Client: The target is the tRNA threonylcarbamoyladenosine biosynthesis protein TsaE: MSTLKIESLDKIHEAAKEFIAGMDDRTVFAFYGPMGAGKTTFIKAICEELGVEDVINSPTFAIINEYRSDTTGELIYHFDFYRINKLSEAEDIGTEDYFYSGALCFIEWPEKIDELLPGDVVDVTISENPDGSRTVEVK

The starting nanobody, numbered sequentially, is: QWQLVESGGGLVQAGGSLRLSCTASGFTLSDYSMGWYRQTAGNEREWVAFIYSVGYKRYADSVKGRFTISRDNAKNTVYLQMNSLKPEDTAVYYCAAWDGRTKELSWGQGTPVTVSS

This is the structural model for those sequences.
Amino acid sequence: MSTLKIESLDKIHEAAKEFIAGMDDRTVFAFYGPMGAGKTTFIKAICEELGVEDVINSPTFAIINEYRSDTTGELIYHFDFYRINKLSEAEDIGTEDYFYSGALCFIEWPEKIDELLPGDVVDVTISENPDGSRTVEVK
Amino acid sequence: QWQLVESGGGLVQAGGSLRLSCTASGFTLSDYSMGWYRQTAGNEREWVAFIYSVGYKRYADSVKGRFTISRDNAKNTVYLQMNSLKPEDTAVYYCAAWDGRTKELSWGQGTPVTVSS
């Protein structure tokens, strides 16, 4: 278990670098925390530090956002399960295939699809501190 | 001026090993994310290995377990240790530096590697 702090929005890329330094060979990261805690913003900062320039969104309100790293050419997947009402919705789009693909996967609202998460998923919890900073706890 | 100079390429038998070096001048290599890429005749350059400035490493599937990227900050040099070489690894190998501010790769001149069967 490791802990890092996002001091402010201006420091989010420094926090992203610290997160990346601790990823090792792990590829699937499940992000927990309330709406507004900064999960999406932090995940985007992580992806930018991994060489993602532009968000390659699907053409609609997709659950799975596909990004391409300009450094490696690798695909990176960003999931947002907030709007899922049934597990079958995640199953029908082949969610598990991504988790076992070896690609980096950053997952928001993983509690919506708990049964699909791989056993070696890394749990990441973001909480807001009273001073407005965020504490990020990694597994 | 910024320069990257690759060395260590050559001819080697299949199953053999080579260590490529990429020495930076004009900048501090450890402040940048660095990678190795390769190109065969008539094809686009393909990514091989990458080390982010924070030390995080990634490898292409075709080289995982055989190639290791590393960095020696004191020598301002990044290395690619290539073990268990295959004829398919024959290519010109390029070192590149990623500048997160400009969002561009800066390339070396390349070092040829030939793996004979």

Consultant: All structures and binding outcomes here are computed, not measured.

Client: What does Phe50Trp in the binder's CDR2 do?

Consultant: The calculation strongly disfavors it. Phe50 rests against target Thr71 and Thr72, and with tryptophan no reliable pose emerges. The larger ring may fit poorly among its present neighbors.

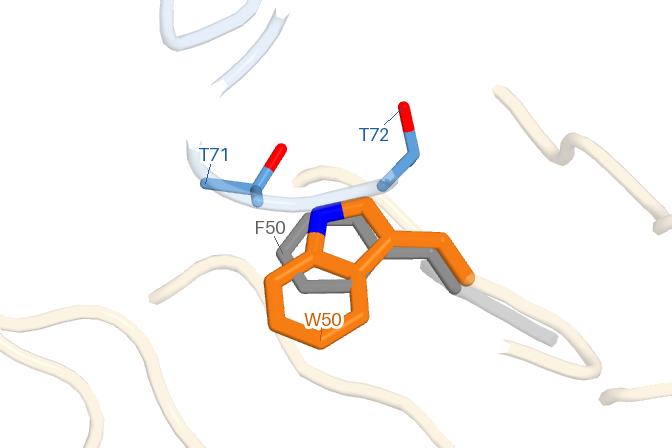
Phe50Trp beside target Thr71 and Thr72, with the old side chain gray, the new one orange and target residues blue. Only one of the repeated predictions is pictured each time, with dashes for its possible hydrogen bonds; the description keeps to bonds found in a majority of the models.

Client: And Tyr52Phe, Tyr56His and Arg58Leu together in CDR2?

Consultant: Strongly disfavored too. Tyr52 hydrogen-bonds to target Thr71 and the Leu50 backbone, Tyr56 covers target Ile20, Met23 and Leu50, and Arg58 forms a salt bridge with target Glu74. The variant cannot be placed confidently, and no single substitution can be blamed.

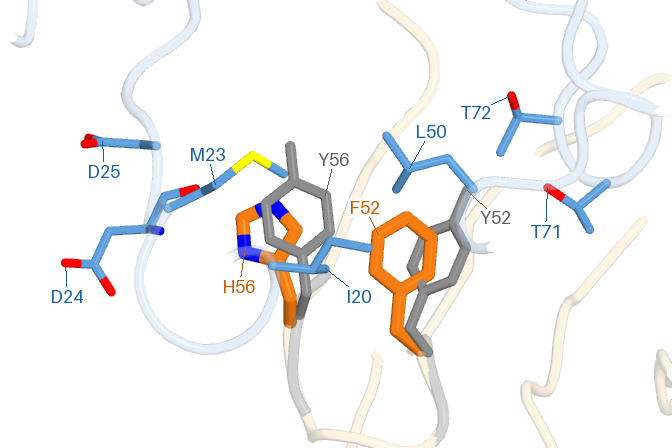
Tyr52Phe and Tyr56His laid onto the earlier pose, near target Ile20, Met23, Leu50 and Thr71.

Client: What about Ser33Asp in CDR1?

Consultant: It is favored and becomes the template, the design that further substitutions build on. Serine has no steady target contact, and aspartate only grazes target Glu49. Both are acidic, so that contact does not explain the gain.

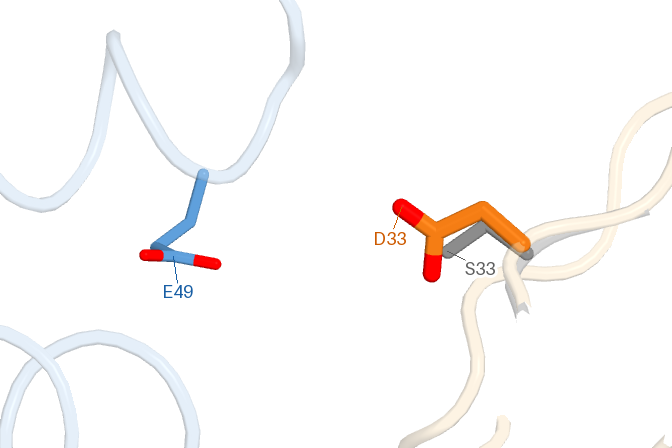
Ser33Asp beside target Glu49.

Client: How do Tyr56Lys and Arg58Lys fare?

Consultant: The calculation is about indifferent, so the template stays. Lys58 keeps the bridge to target Glu74, while Lys56 trades hydrophobic packing for a hydrogen bond to the target's Asp24 backbone. The pose shifts: binder Tyr52 loses its hydrogen bonds and Trp98 gains one to the target's Glu48 backbone, so the effects may cancel.

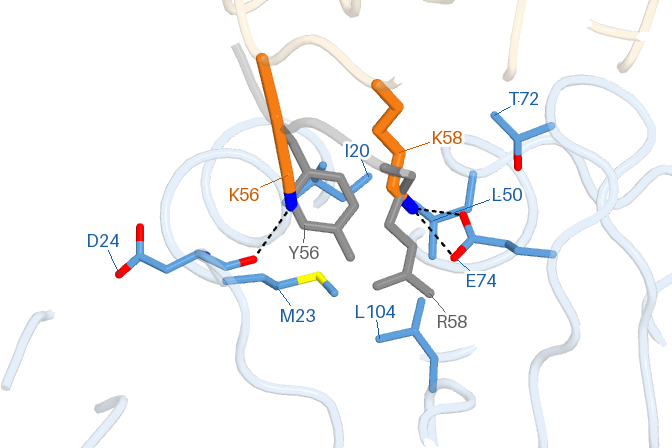
Tyr56Lys and Arg58Lys near target Ile20, Met23, Asp24 and Glu74.

Client: And Tyr52Trp with Leu105Phe in CDR3?

Consultant: The pair is favored, and both enter the template. Trp52 lies against target Leu50 and Thr72, replacing tyrosine's hydrogen bonds with one to the target's Glu49 backbone. Phe105 reaches target Thr71, where leucine had no steady contact. The larger aromatics probably cover more surface, though their shares cannot be separated.

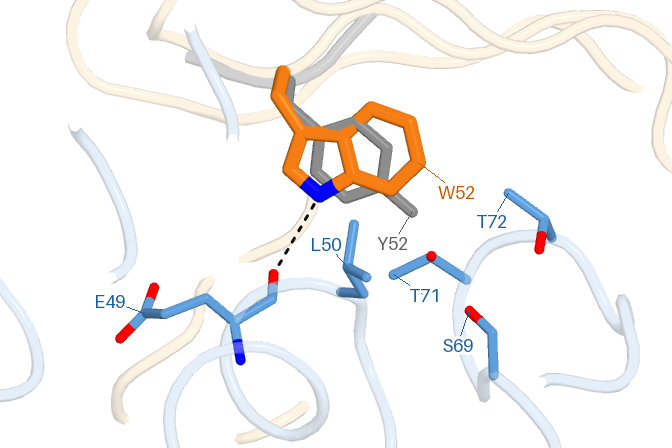
Tyr52Trp among target Glu49, Leu50, Thr71 and Thr72.

Client: What follows from Trp52Phe with Phe105Leu?

Consultant: A heavily disfavored variant. Phe52 still meets target Leu50 but loses Thr72, and lacks the ring NH that bonds to the Glu49 backbone. Leu105 gives up target Thr71 and merely brushes Asp70. Either loss could matter.

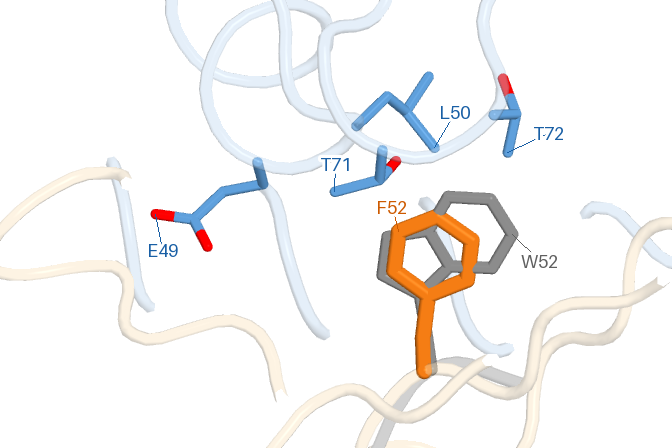
Trp52Phe near target Glu49, Leu50 and Thr72.

Client: How about Met34Thr, Phe50Trp and Tyr59Phe?

Consultant: The calculation favors them, and all three join the template. The contacts do not show why: binder position 34 in CDR1 has no steady target contact, 59 in CDR2 still skims target Glu74, and 50 still sits on target Thr71 and Thr72. Phe50Trp alone is strongly disfavored in the starting design, so its effect apparently depends on the surrounding residues.

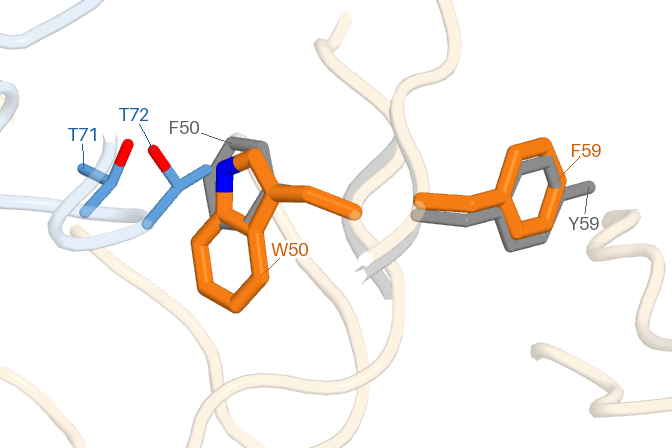
Phe50Trp and Tyr59Phe with target Thr71 and Thr72.

Client: What do Trp52Ile and Phe105Asn do?

Consultant: They are sharply disfavored, leaving no dependable pose. Isoleucine cannot donate tryptophan's hydrogen bond to target Glu49, and asparagine offers target Thr71 a small polar group in place of a ring. Both changes plausibly contribute.

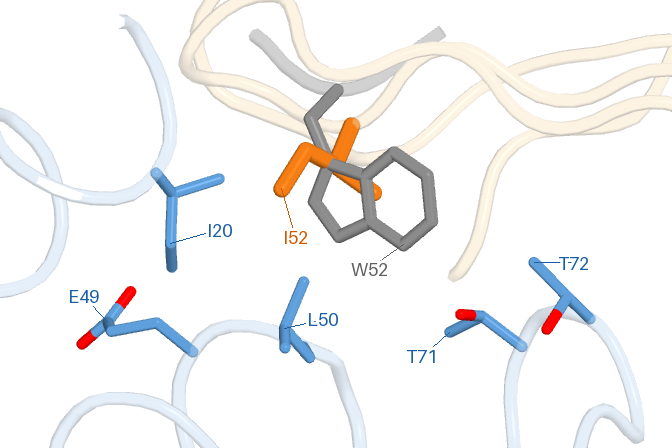
Trp52Ile near target Glu49, Leu50 and Thr72.

Client: And Val54Glu in CDR2 with Trp98Phe in CDR3?

Consultant: Disfavored by a wide margin. Glu54 keeps valine's contacts with target Lys17 and Ala21 and adds Ile20, but brings a negative charge near target Glu49. Phe98 holds target Thr71 and loses Asp70. The pose shifts, and binder Trp52 loses its hydrogen bond.

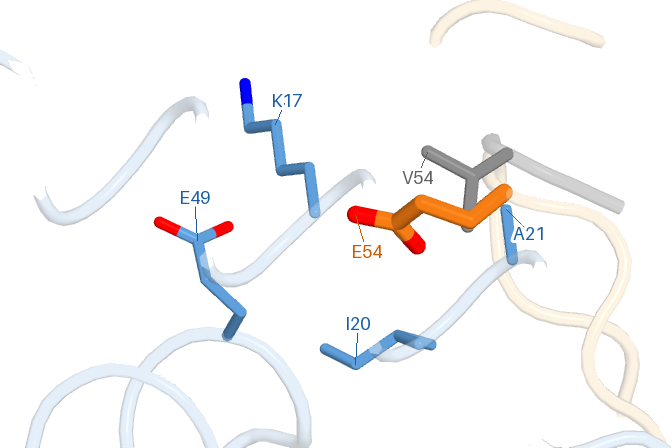
Val54Glu among target Lys17, Ile20, Ala21 and Glu49.

Client: What about Arg58Phe alone?

Consultant: The calculation strongly disfavors it. In the template, Arg58 pairs with target Glu74 and hydrogen-bonds to the target's Gly102 backbone. A phenyl ring can do neither, which probably explains why no trustworthy pose appears.

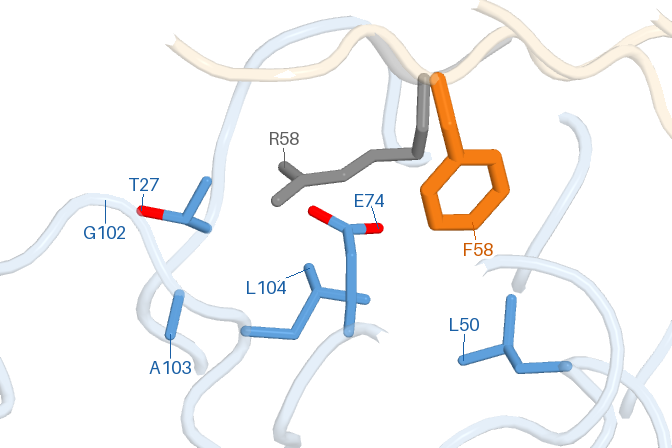
Arg58Phe laid onto the earlier pose, near target Glu74 and Gly102.

Client: How does Trp52Phe with Tyr56Lys come out?

Consultant: Heavily disfavored, with its placement uncertain. The variant removes both the donor to the target's Glu49 backbone and the ring covering target Ile20, Met23 and Leu50, perhaps loosening neighboring parts of the interface at once.

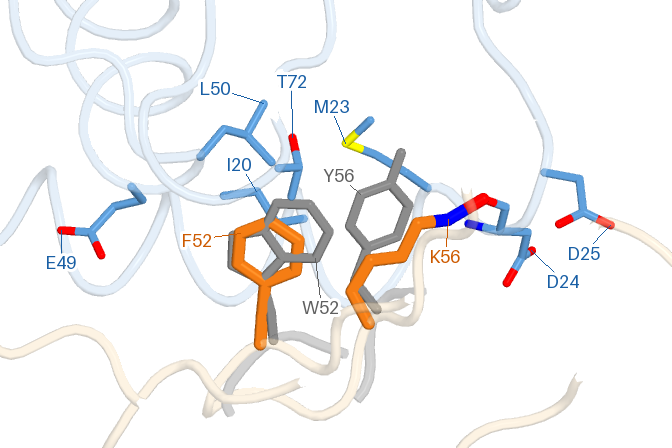
Tyr56Lys and Trp52Phe near target Ile20, Met23, Glu49 and Leu50.

Client: And Asp33Asn?

Consultant: It is disfavored. Asparagine grazes target Glu49 just as aspartate does, and binder Lys103 even gains a salt bridge with target Glu53. The contacts leave the preference for aspartate unexplained.

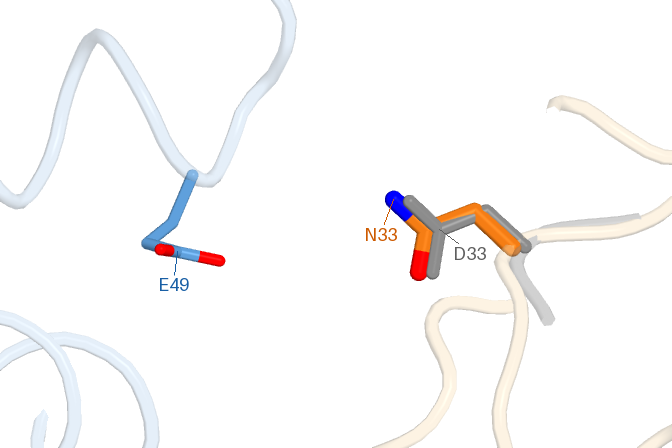
Asp33Asn beside target Glu49.

Client: What does Tyr56Lys do by itself?

Consultant: It is strongly disfavored. Lysine keeps target Ile20 and bonds to the Asp24 backbone but abandons Met23 and Leu50, while binder Arg58 loses its bond to target Gly102. A ring seems to suit this hydrophobic patch better in this template, although Tyr56Lys is tolerated alongside Arg58Lys in an earlier one.

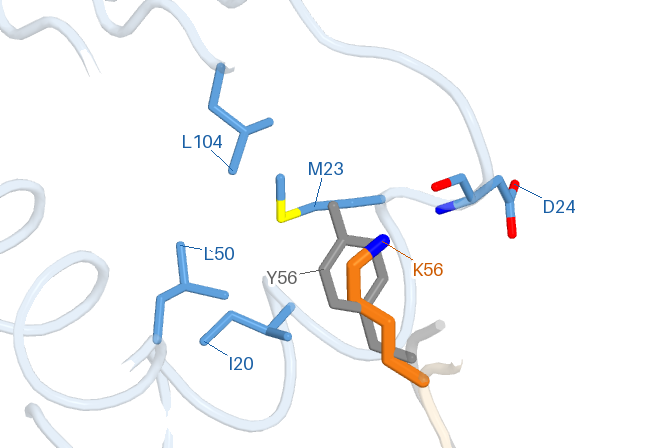
Tyr56Lys among target Ile20, Met23, Asp24 and Leu50.

Client: How about Trp50Tyr?

Consultant: The calculation disfavors it. Tyrosine still lies against target Thr71 and Thr72, but binder Trp98 loses contact with target Asp70. The cost may therefore be indirect, through the seating of CDR3.

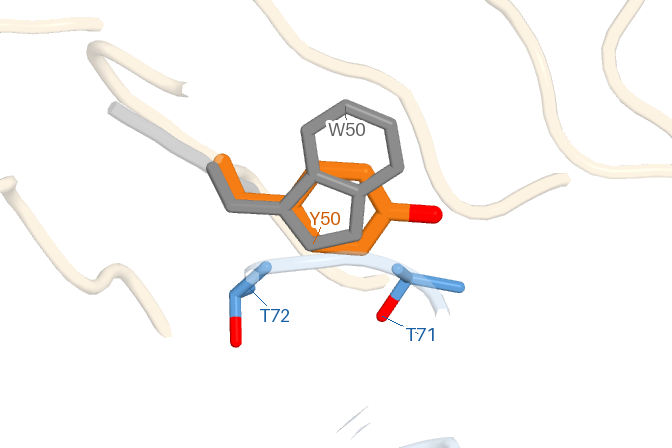
Trp50Tyr beside target Thr71 and Thr72.

Client: And Arg58Glu?

Consultant: That charge reversal is sharply disfavored and yields no reliable pose. Glutamate cannot replace arginine's bonds to target Glu74 and Gly102, and would be expected to repel Glu74.

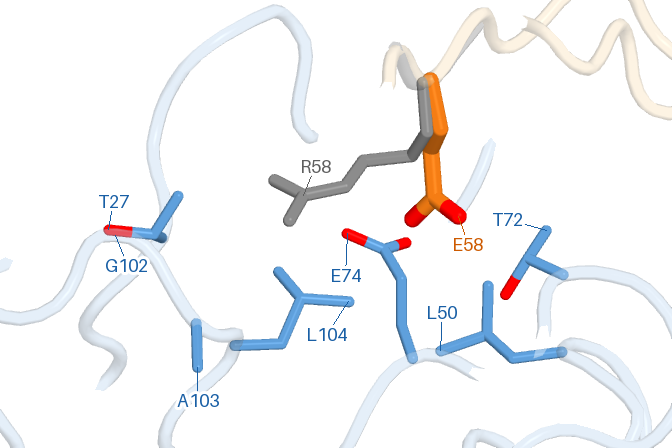
Arg58Glu laid onto the earlier pose, near target Glu74 and Gly102.

Client: What about Val54Glu on its own?

Consultant: Strongly disfavored. Glu54 again adds target Ile20 but approaches target Glu49, whose backbone loses its bond from binder Trp52. Extra packing by binder Tyr56 on target Asp24 and Leu104 does not compensate. Charge repulsion is a likely cause, and the penalty arises even without Trp98Phe.

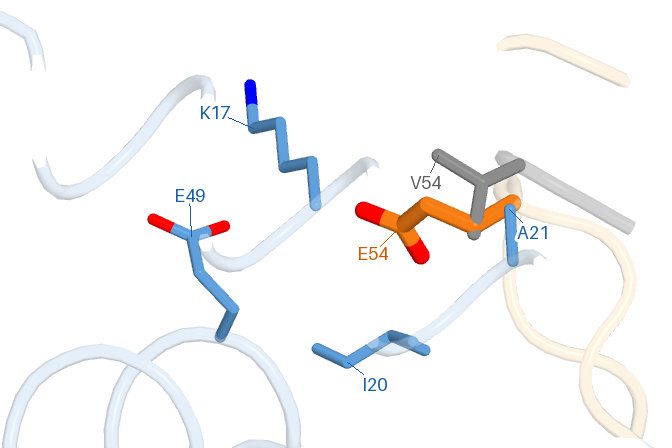
Val54Glu near target Lys17, Ile20, Ala21 and Glu49.

Client: Which design comes out best overall?

Consultant: The template carrying Ser33Asp, Met34Thr, Phe50Trp, Tyr52Trp, Tyr59Phe and Leu105Phe is strongly favored over the start, with a confidently predicted interface. Its sequence is: QWQLVESGGGLVQAGGSLRLSCTASGFTLSDYDTGWYRQTAGNEREWVAWIWSVGYKRFADSVKGRFTISRDNAKNTVYLQMNSLKPEDTAVYYCAAWDGRTKEFSWGQGTPVTVSS

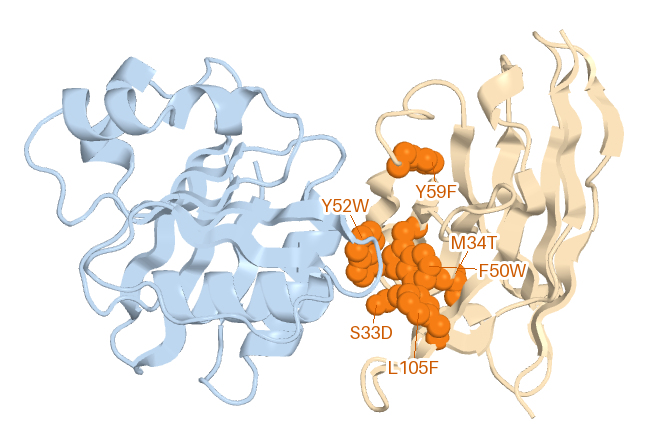
The final complex, with the target pale blue, the binder pale orange and side chains that differ from the start as orange spheres.

Client: So what does this target want from a binder?

Consultant: The predictions favor aromatic side chains around target Asp70, Thr71 and Thr72, supplied by binder Trp50, Trp98 and Phe105, with framework Tyr37 and Trp47, which no variant tests. In CDR2 they favor Trp52 for packing and a hydrogen bond to the target's Glu49 backbone, uncharged Val54 against target Lys17 and Ala21, and Tyr56 over target Ile20, Met23 and Leu50. They also prefer a positive charge at binder position 58, facing target Glu74, and aspartate at 33 for unclear reasons.

In this template, they argue against glutamate at binder position 54 or 58, phenylalanine at 58, lysine at 56 and tyrosine at 50. Smaller side chains at 52, 98 and 105 also look unfavorable, though that evidence comes only from combined substitutions.